The binder covers a helical surface of an IS200-like transposase from Algoriphagus, where a small hydrophobic patch of methionine and leucine is bordered by serines and charged side chains. All structures and outcomes here are computed, and statements about binding describe predicted interface quality without experimental support.

Target sequence: MRHSHSDIWTHLVFSTKGHKPSIDSLKVDIIKQGLGDFIASIPDQHGTFCVLVDHFHMLIKLPENLSVNQLAEQIQELISQRLRQEGFDPDTLEWDSDYHAHSVSLNRLSMEKSLIERQDIKHKEISLKEELKFLGL

Starting binder, a helical miniprotein of 81 residues: SAQEEFDAAVPRLFDLLLEAREKGLDAAEAYLRGRTPEGFSADLLEVMALFTPDDLRDAMALFRAWWENDPEAFGADARRQ

The predicted pose of the binder on its target:
Amino acid sequence: MRHSHSDIWTHLVFSTKGHKPSIDSLKVDIIKQGLGDFIASIPDQHGTFCVLVDHFHMLIKLPENLSVNQLAEQIQELISQRLRQEGFDPDTLEWDSDYHAHSVSLNRLSMEKSLIERQDIKHKEISLKEELKFLGL
Amino acid sequence: SAQEEFDAAVPRLFDLLLEAREKGLDAAEAYLRGRTPEGFSADLLEVMALFTPDDLRDAMALFRAWWENDPEAFGADARRQ
């Protein structure tokens, strides 16, 4: 009997081990390319992502044949493979074993996607404000 | 289509809110109450008019939670917001 359609969207967050700012500009580009290729490899997938110096966000439709944990493992393995292909030692960028995931309702997808795509603006603003506060300015 | 218009309006709204910060949120709240707040841009008013009141309320709540809750906020359950 044919299976019913599934339309479940997840927002995943992966952090570097210890929140180290280990994702430099070269690694950012490699990770972005890998995530883009992963999305393009899945029929009718329209996910988005943002890659920062110490974590990345991914909003993606959960493939019908994967659990959230299986999806997270595939994404992490993809990124590790792409970094190795570019000559980076796995020890130069380690990932926290814990990831974050939550579901996103269909009527919130455009909003969630738009905020994920603007994460770099937010984190620059917050980091500067915290530094100024620490310096007493 | 209406969905395409909504999908295009969301990023415009968030860009305008990012530009205006608290003044943008205050303007949107006043707009939802039927007021015309002093000093908000015509672009923000034009974009807010593309939303139903409920959708605008949801977008504002999500933007505020997102802006005020750094990485910890990414753990919030956005589907209920």
């Amino acid at each position: 009997m044919r299976h019913s359609h599934s339309d479940i969207w997840t927002h995943l967050v992966f952090s570097t081990k210890g929140h180290k700012p280990s994702i430099d500009s070269l690694k950012v580009d490699i990770i972005k390319q890998g995530l883009g290729d992963f999305i393009a490899s899945i029929p009718d997938q329209h996910g988005t992502f943002c890659v920062l110096v110490d974590h990345f966000h991914m909003l993606i439709k959960l493939p019908e044949n994967l659990s959230v944990n299986q999806l997270a493992e595939q994404i992490q393995e993809l990124i590790s493979q792409r970094l190795r292909q570019e000559g980076f030692d796995p020890d130069t960028l380690e990932w926290d074993s814990d990831y974050h995931a939550h579901s996103v309702s269909l009527n919130r997808l455009s909003m969630e996607k738009s905020l994920i795509e603007r994460q770099d603006i937010k984190h620059k603003e917050i980091s500067l404000k915290e530094e100024l506060k620490f310096l007493g300015l | 289509s209406a969905q395409e218009e909504f999908d295009a309006a969301v990023p415009r709204l968030f860009d305008l809110l990012l530009e205006a910060r608290e003044k943008g949120l205050d303007a949107a709240e006043a707009y939802l109450r039927g007021r015309t707040p002093e000093g908000f841009s015509a672009d923000l008013l034009e974009v807010m008019a593309l939303f139903t009141p409920d959708d605008l309320r949801d977008a504002m709540a999500l933007f505020r939670a997102w802006w005020e809750n750094d990485p910890e906020a990414f753990g919030a359950d956005a589907r209920r917001q």

Binder helix 1 lays Phe6, Val10, Phe14 and Leu18 along the target from Ser110 to Arg118, while helix 4 brings Ala59, Leu62, Trp66 and Trp67 against the stretch from Met111 to Lys122. Binder Asp15 and Arg21 form salt bridges with target Arg118 and Glu125, respectively. All edits are to the binder, and each mutant is built on and compared with the reference, the best design so far.

Gln3Ser with Phe74Tyr ranks far lower than the starting design. In the reference, Gln3 of helix 1 only grazes target Ser110, and Phe74 of helix 5 brushes target His57 and His102. The mutant cannot be placed reliably on the target, and such light contacts do not explain why.

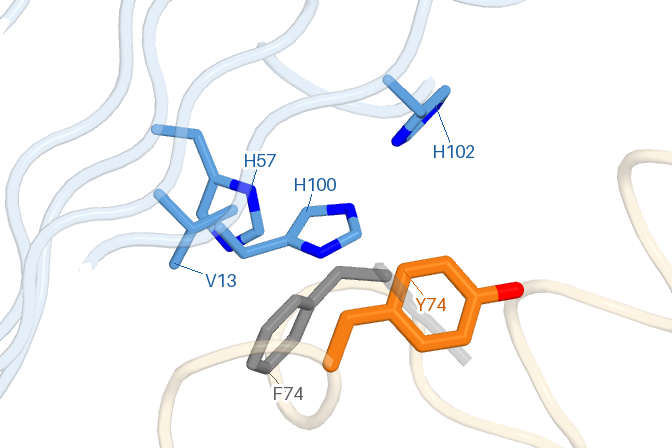
Phe74Tyr near target Val13, His57, His100 and His102, with the old side chain gray, the new one orange and target residues blue. The close-ups each come from a single predicted structure, whose polar contacts are dashed; the text follows the consensus of the predictions, so the two can differ.

With Phe6Tyr and Phe14Met, predicted binding is much weaker. Both phenylalanines belong to helix 1 and rest on target Met111, with Phe6 also covering Ser110 and Phe14 covering Ser114 and Leu115. No dependable complex emerges. Adding a hydroxyl to one ring and replacing the other with a flexible chain may loosen this hydrophobic contact.

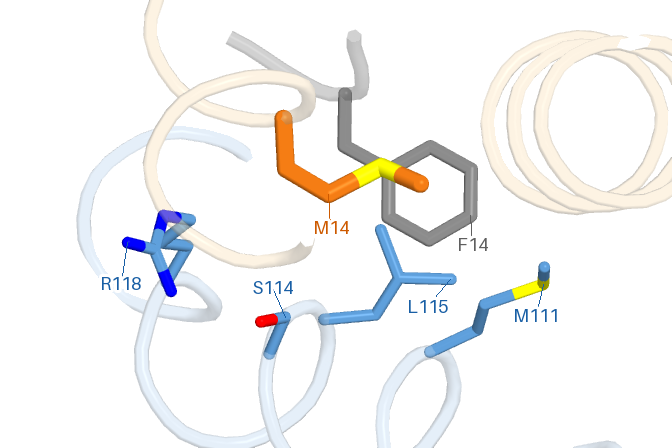
Phe14Met beside target Met111, Ser114, Leu115 and Arg118.

Gln3Phe, Pro11Glu and Ala59Ile together sharply decrease predicted affinity. Gln3 and Pro11 lie at the fringe of the interface, whereas Ala59 sits directly against target Met111. A branched isoleucine may not fit where alanine does, but the mutant's position is too uncertain to show a clash.

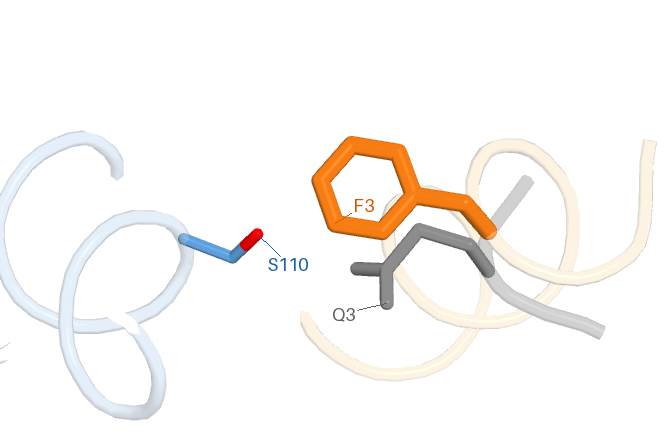
Gln3Phe beside target Ser110.

The mutant carrying Asp15Tyr and Phe74Ser is far inferior by the score. Tyrosine cannot replace the salt bridge from Asp15 to target Arg118, and serine removes the ring near target His57 and His102. The lost charge pair is a plausible cause, though there is no trustworthy pose to inspect.

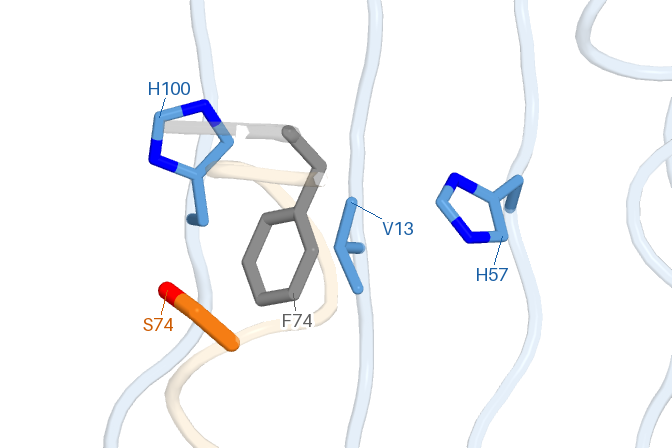
Phe74Ser with target Val13, His57 and His100.

After Phe14Asn, Phe63Ile and Arg79His, predicted binding is greatly reduced. Of the original residues, Phe63 in helix 4 only skims target Leu115 and Arg79 in helix 5 has no lasting contact, while Phe14 covers the hydrophobic patch. The mutant has no clear placement. A small polar amide at position 14 seems the likeliest liability.

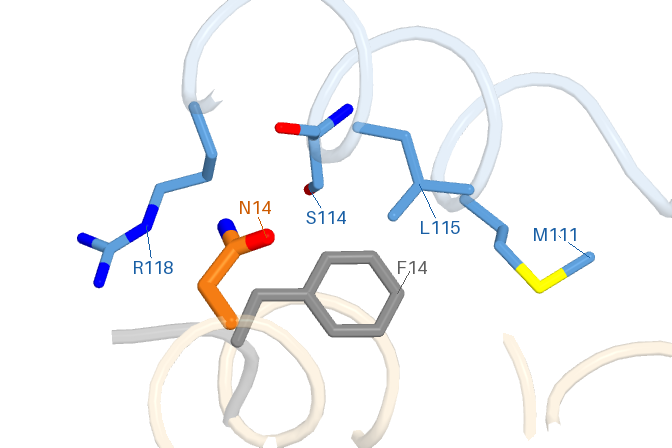
Phe14Asn facing target Met111, Ser114, Leu115 and Arg118.

Combining Gln3Leu, Phe6Tyr and Arg79Ala gives a mutant that ranks lower. Neither Leu3 nor Ala79 holds a contact. Where Phe6 lies against target Ser110 and Met111, Tyr6 only just reaches Met111. Both mutants with Phe6Tyr have now lost ground, which suggests the hydroxyl is unwelcome, although neither tests it alone.

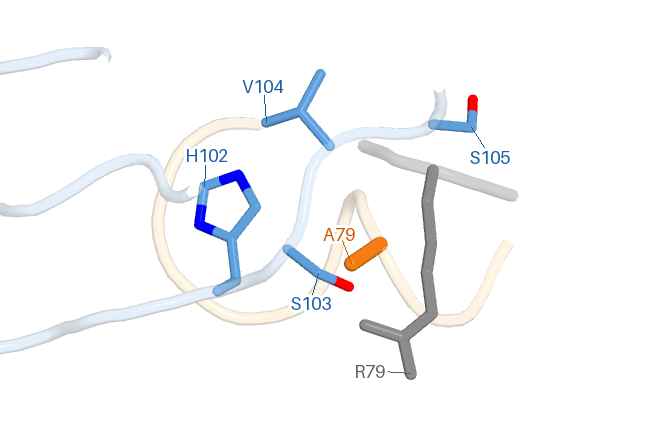
Arg79Ala with target His102, Ser103, Val104 and Ser105.

Asp7Glu and Asp15Gln make predicted binding much weaker. The first edit lengthens a side chain that hydrogen-bonds to target Ser110, and the second removes the charge that pairs with target Arg118. The binding mode becomes uncertain. Both neutral replacements of Asp15 accompany large losses, consistent with a need for an acid there.

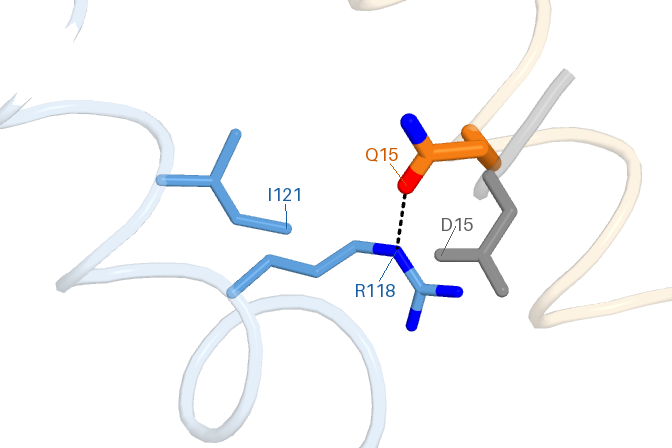
Asp15Gln near target Arg118 and Ile121.

With Pro71Leu and Arg79Ser, predicted affinity increases. Neither of these helix 5 positions has a persistent contact beforehand. Afterwards the binder sits differently, Leu71 lightly touches target Val13 and His55, and Ser79 remains free. Replacing proline may relax the local backbone while offering a larger hydrophobic group, but the contacts are too faint to settle the cause. This mutant becomes the reference.

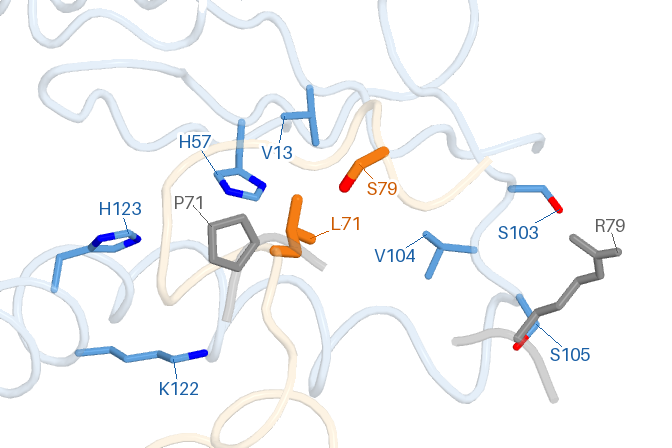
Pro71Leu and Arg79Ser with target Val13, His57, Ser103, Val104, Ser105, Lys122 and His123.

Asp7Leu, Trp67Glu and Gly75Thr rank far lower as a set. In the reference, Asp7 hydrogen-bonds to target Ser110, Trp67 leans on target Lys122 and Glu125, and Gly75 has no regular partner. Leucine cannot make that hydrogen bond, and a glutamate could be repelled by Glu125. Both explanations are tentative because the mutant yields no reliable complex.

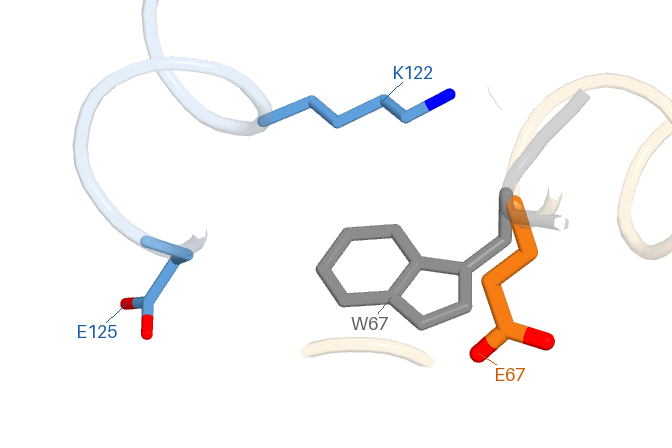
Trp67Glu beside target Lys122 and Glu125.

For Leu18Met with Phe63Gln, predicted binding is greatly reduced. Met18 still rests on target Arg118, Gln63 still skims target Leu115, and binder Leu62 even gains contact with target Arg108. The contacts do not account for the drop. One possibility is that a polar residue at position 63 disturbs the binder's own packing.

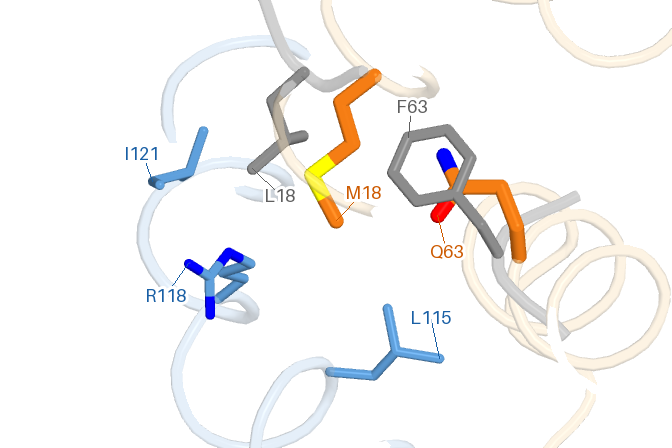
Leu18Met and Phe63Gln with target Leu115, Arg118 and Ile121.

Ala20Gly and Phe74Tyr leave predicted binding essentially unchanged. Position 20 in helix 1 stays out of the interface. Phe74 has no steady partner in this reference, whereas Tyr74 settles against target His11, Glu112 and Leu115 as the binder moves. Glycine's cost to the helix might offset the new packing, or the packing may add little. Neither edit is kept.

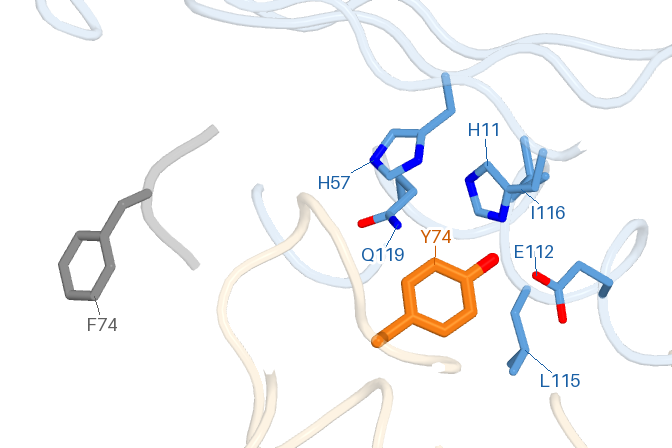
Phe74Tyr among target His11, His57, Glu112, Leu115, Ile116 and Gln119.

The combination of Val10His, Pro11Asp and Gly75Gln is far inferior by the score. Val10 is the most engaged of the original residues, fitting against target Ser110 and Met111, while Pro11 merely brushes target Ser114 and Arg118. A larger, polar histidine may suit the methionine poorly, but the mutant has no credible pose and the edits cannot be separated.

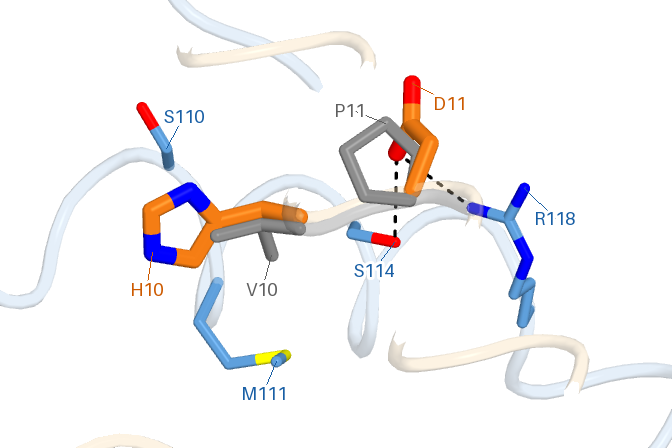
Val10His and Pro11Asp opposite target Ser110, Met111, Ser114 and Arg118.

When Val10Leu, Pro11Asn and Trp66Lys are combined, predicted affinity decreases steeply. Trp66 spans target Leu115, Arg118, Gln119 and Lys122 in the reference and hydrogen-bonds to Gln119. Lysine gives up that broad ring and brings a positive charge near two basic residues. This probably contributes, though the mutant's placement is unresolved.

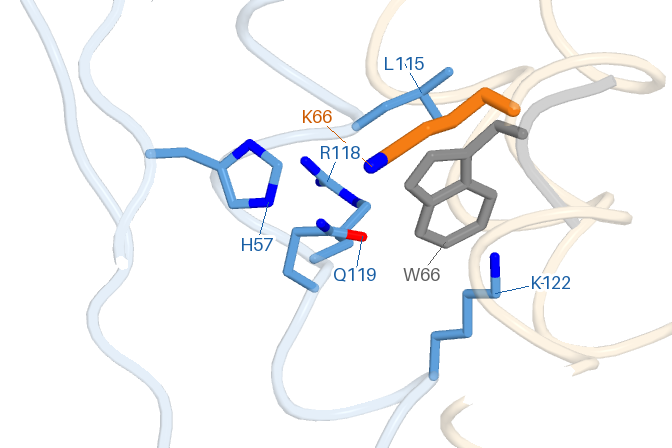
Trp66Lys with target His57, Leu115, Arg118, Gln119 and Lys122.

Phe6Asn plus Pro11Ala gives weaker predicted binding. Asn6 hydrogen-bonds to target Ser110 where the ring had packed, and Ala11 stays as peripheral as proline. Binder Gln3 gains a hydrogen bond to the same serine, and binder Asp7 a salt bridge to target Lys113. These exposed polar contacts apparently do not make up for the phenylalanine.

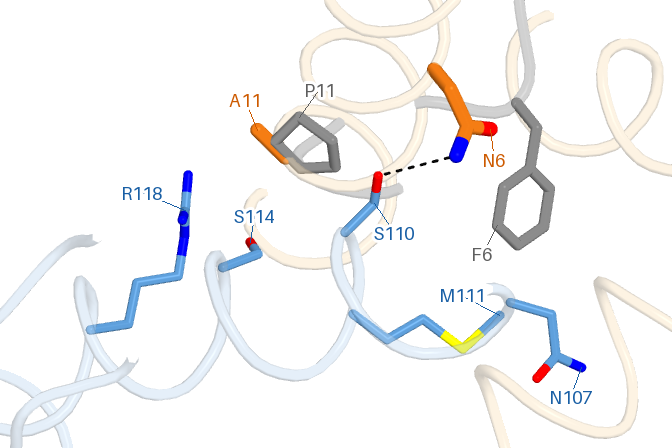
Phe6Asn and Pro11Ala along target Asn107, Ser110, Met111, Ser114 and Arg118.

With Asp77Ile and Ala78Ser, predicted binding is improved. Beforehand, Asp77 only grazes target His100 and Ala78 is unengaged. Now the pose changes and helix 5 joins the interface more fully. Ser78 lies against target Val104, forms backbone hydrogen bonds with Ser105 and offers its hydroxyl to Glu112, while the Ile77 backbone bonds to target Arg108. Binder Leu71 and Phe74 settle on target His100 and His102, and binder Asn69 hydrogen-bonds to target Lys122, although binder Leu62 leaves target Leu115. The new hydrogen bonds plausibly secure this end of the binder, and both edits pass into the reference.

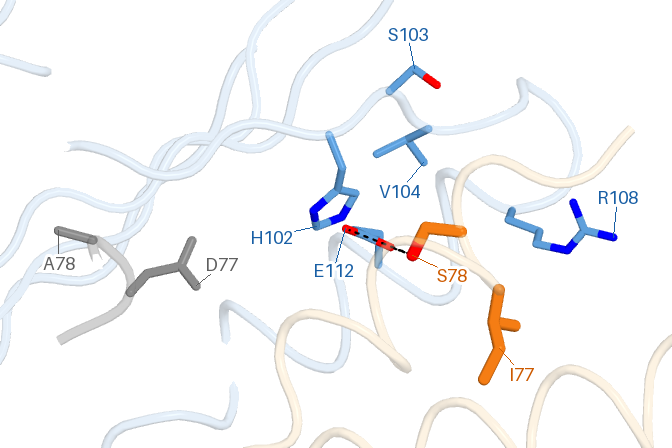
Asp77Ile and Ala78Ser with target His102, Ser103, Val104, Arg108 and Glu112.

The Pro11Arg and Arg80Tyr mutant ranks lower. Arg11 gains packing and a backbone hydrogen bond with target Arg118, despite their shared charge. In the binder's tail, Tyr80 loses the backbone hydrogen bonds that Arg80 makes to target Ser105 and Arg108. Binder Ile77 also lets go of Arg108, and binder Ser79 of target Ser103 and Ser105. Release of the tail may outweigh the gains elsewhere.

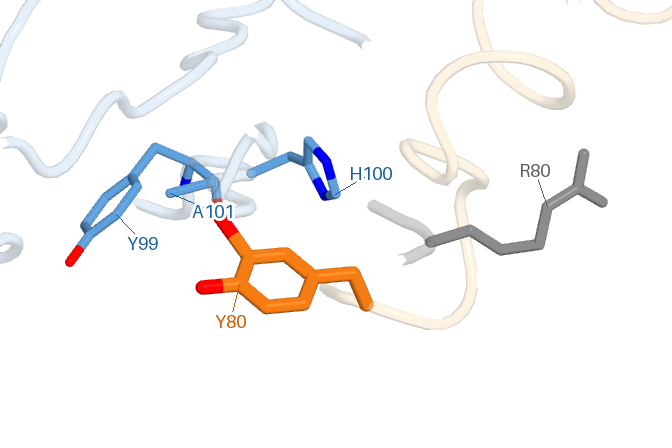
Arg80Tyr with target Tyr99, His100 and Ala101.

Val10Leu, Leu71Tyr and Ser79Asn produce a large decrease in predicted affinity. Leu10 keeps target Ser110 and Met111 as partners, Tyr71 keeps Val13 and His100, and Asn79 adds hydrogen bonds to target Ser103. Elsewhere, binder Asp58 loses its packing on target Met111, and binder Trp66 and Ile77 lose hydrogen bonds to target Gln119 and Arg108. Three larger side chains may unsettle the overall fit.

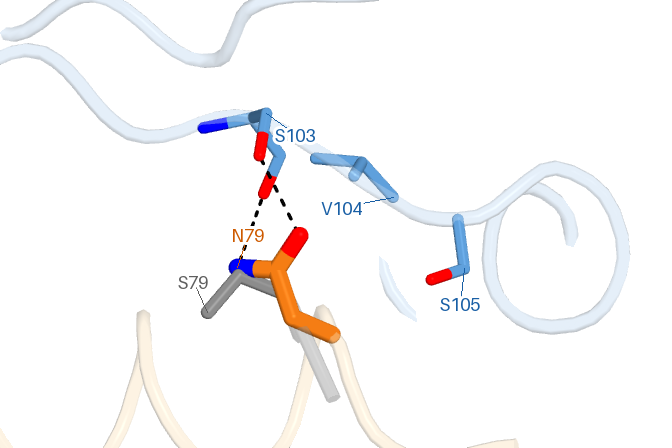
Ser79Asn beside target Ser103, Val104 and Ser105.

Val10Ile, Pro11Asp and Phe63Tyr yield a mutant that is superior by the score. Ile10 preserves valine's branching and its contacts with target Ser110 and Met111, and Tyr63 remains at the edge of target Leu115. Where proline hardly touched, Asp11 hydrogen-bonds to target Ser114 and forms a salt bridge with Arg118, despite the target's nearby Glu117. Binder Gln3 and Glu22 gain bonds to target Ser110 and Lys129, while binder Ser79 loses one to target Ser105. Asp11 is an appealing explanation, but it also appeared in the much lower-ranked mutant with Val10His and Gly75Gln, so any benefit seems to depend on context. All three edits enter the reference.

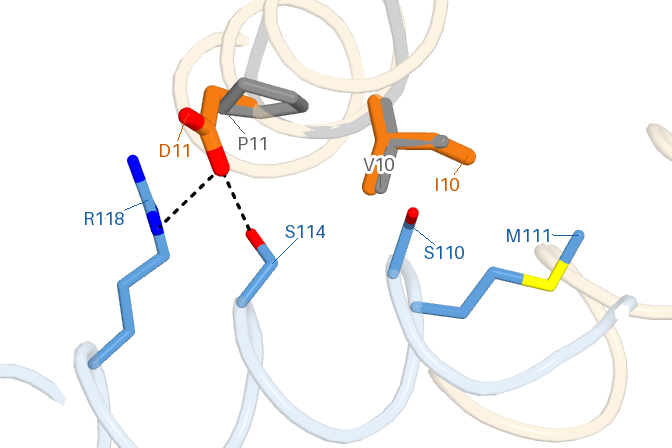
Val10Ile and Pro11Asp opposite target Ser110, Met111, Ser114 and Arg118.

With Leu62Gln, Asn69Tyr and Arg80Gln, predicted binding is far weaker. Gln62 stays on target Met111 and adds hydrogen bonds to Arg108 and Glu112. Tyr69, in a loop, trades the bond to target Lys122 for contacts with Val13 and the surrounding histidines, and Gln80 loses the backbone bond to target Arg108. As the binder shifts, its Glu22 salt bridge, the Trp66 hydrogen bond to target Gln119 and the Leu71 contact with target Val13 disappear. The new contacts appear to come at the expense of a better arrangement.

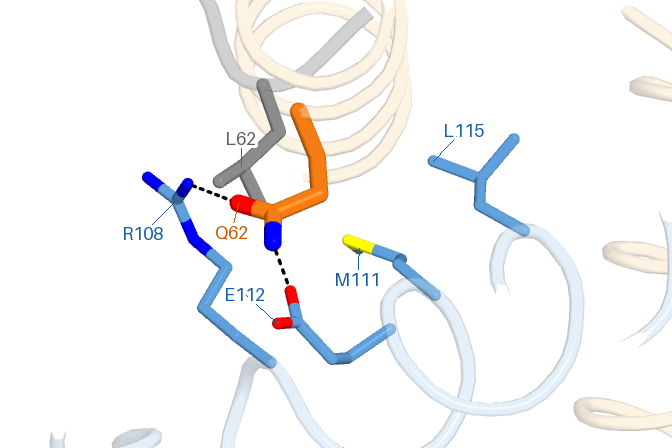
Leu62Gln among target Arg108, Met111, Glu112 and Leu115.

The best design overall carries Val10Ile, Pro11Asp, Phe63Tyr, Pro71Leu, Asp77Ile, Ala78Ser and Arg79Ser. It ranks far higher than the start, and its interface is predicted with confidence.

Final sequence: SAQEEFDAAIDRLFDLLLEAREKGLDAAEAYLRGRTPEGFSADLLEVMALFTPDDLRDAMALYRAWWENDLEAFGAISSRQ

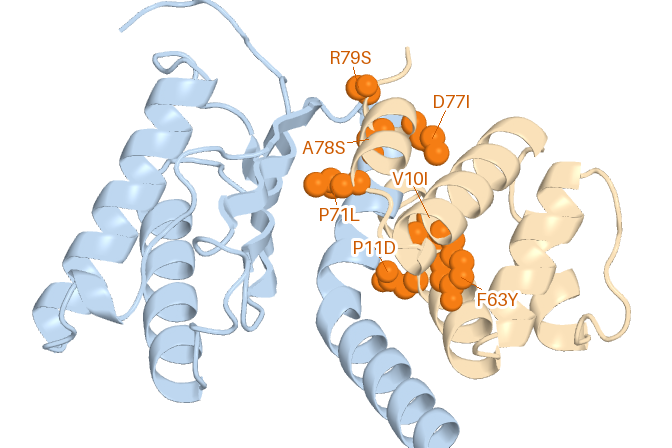
The final complex, with the target pale blue, the binder pale orange and side chains that differ from the start as orange spheres.

Against this target, the predictions favor a hydrophobic center over Met111 and Leu115. The binder supplies it with phenylalanine at 14, valine or isoleucine at 10, a small residue at 59, leucine at 62 and tryptophan at 66, flanked by Phe6 and Trp67. Around this they favor matched polar partners: aspartate at 7 for target Ser110, aspartates at 11 and 15 for target Arg118, and binder Arg21, Glu22 and Asp58 opposite target Glu125, Lys129 and Arg108. They also favor extending the interface onto the target's strands and adjoining loop, with hydrophobic side chains at 71 and 74, serines at 78 and 79, and backbone hydrogen bonds from positions 77 to 80.

The changes to avoid, going by the predictions, are polar replacements in the hydrophobic center, loss of the acid at 15, and edits that free the tail, even when they bring new contacts elsewhere. Because every mutant combines edits, these preferences at individual positions remain inferences.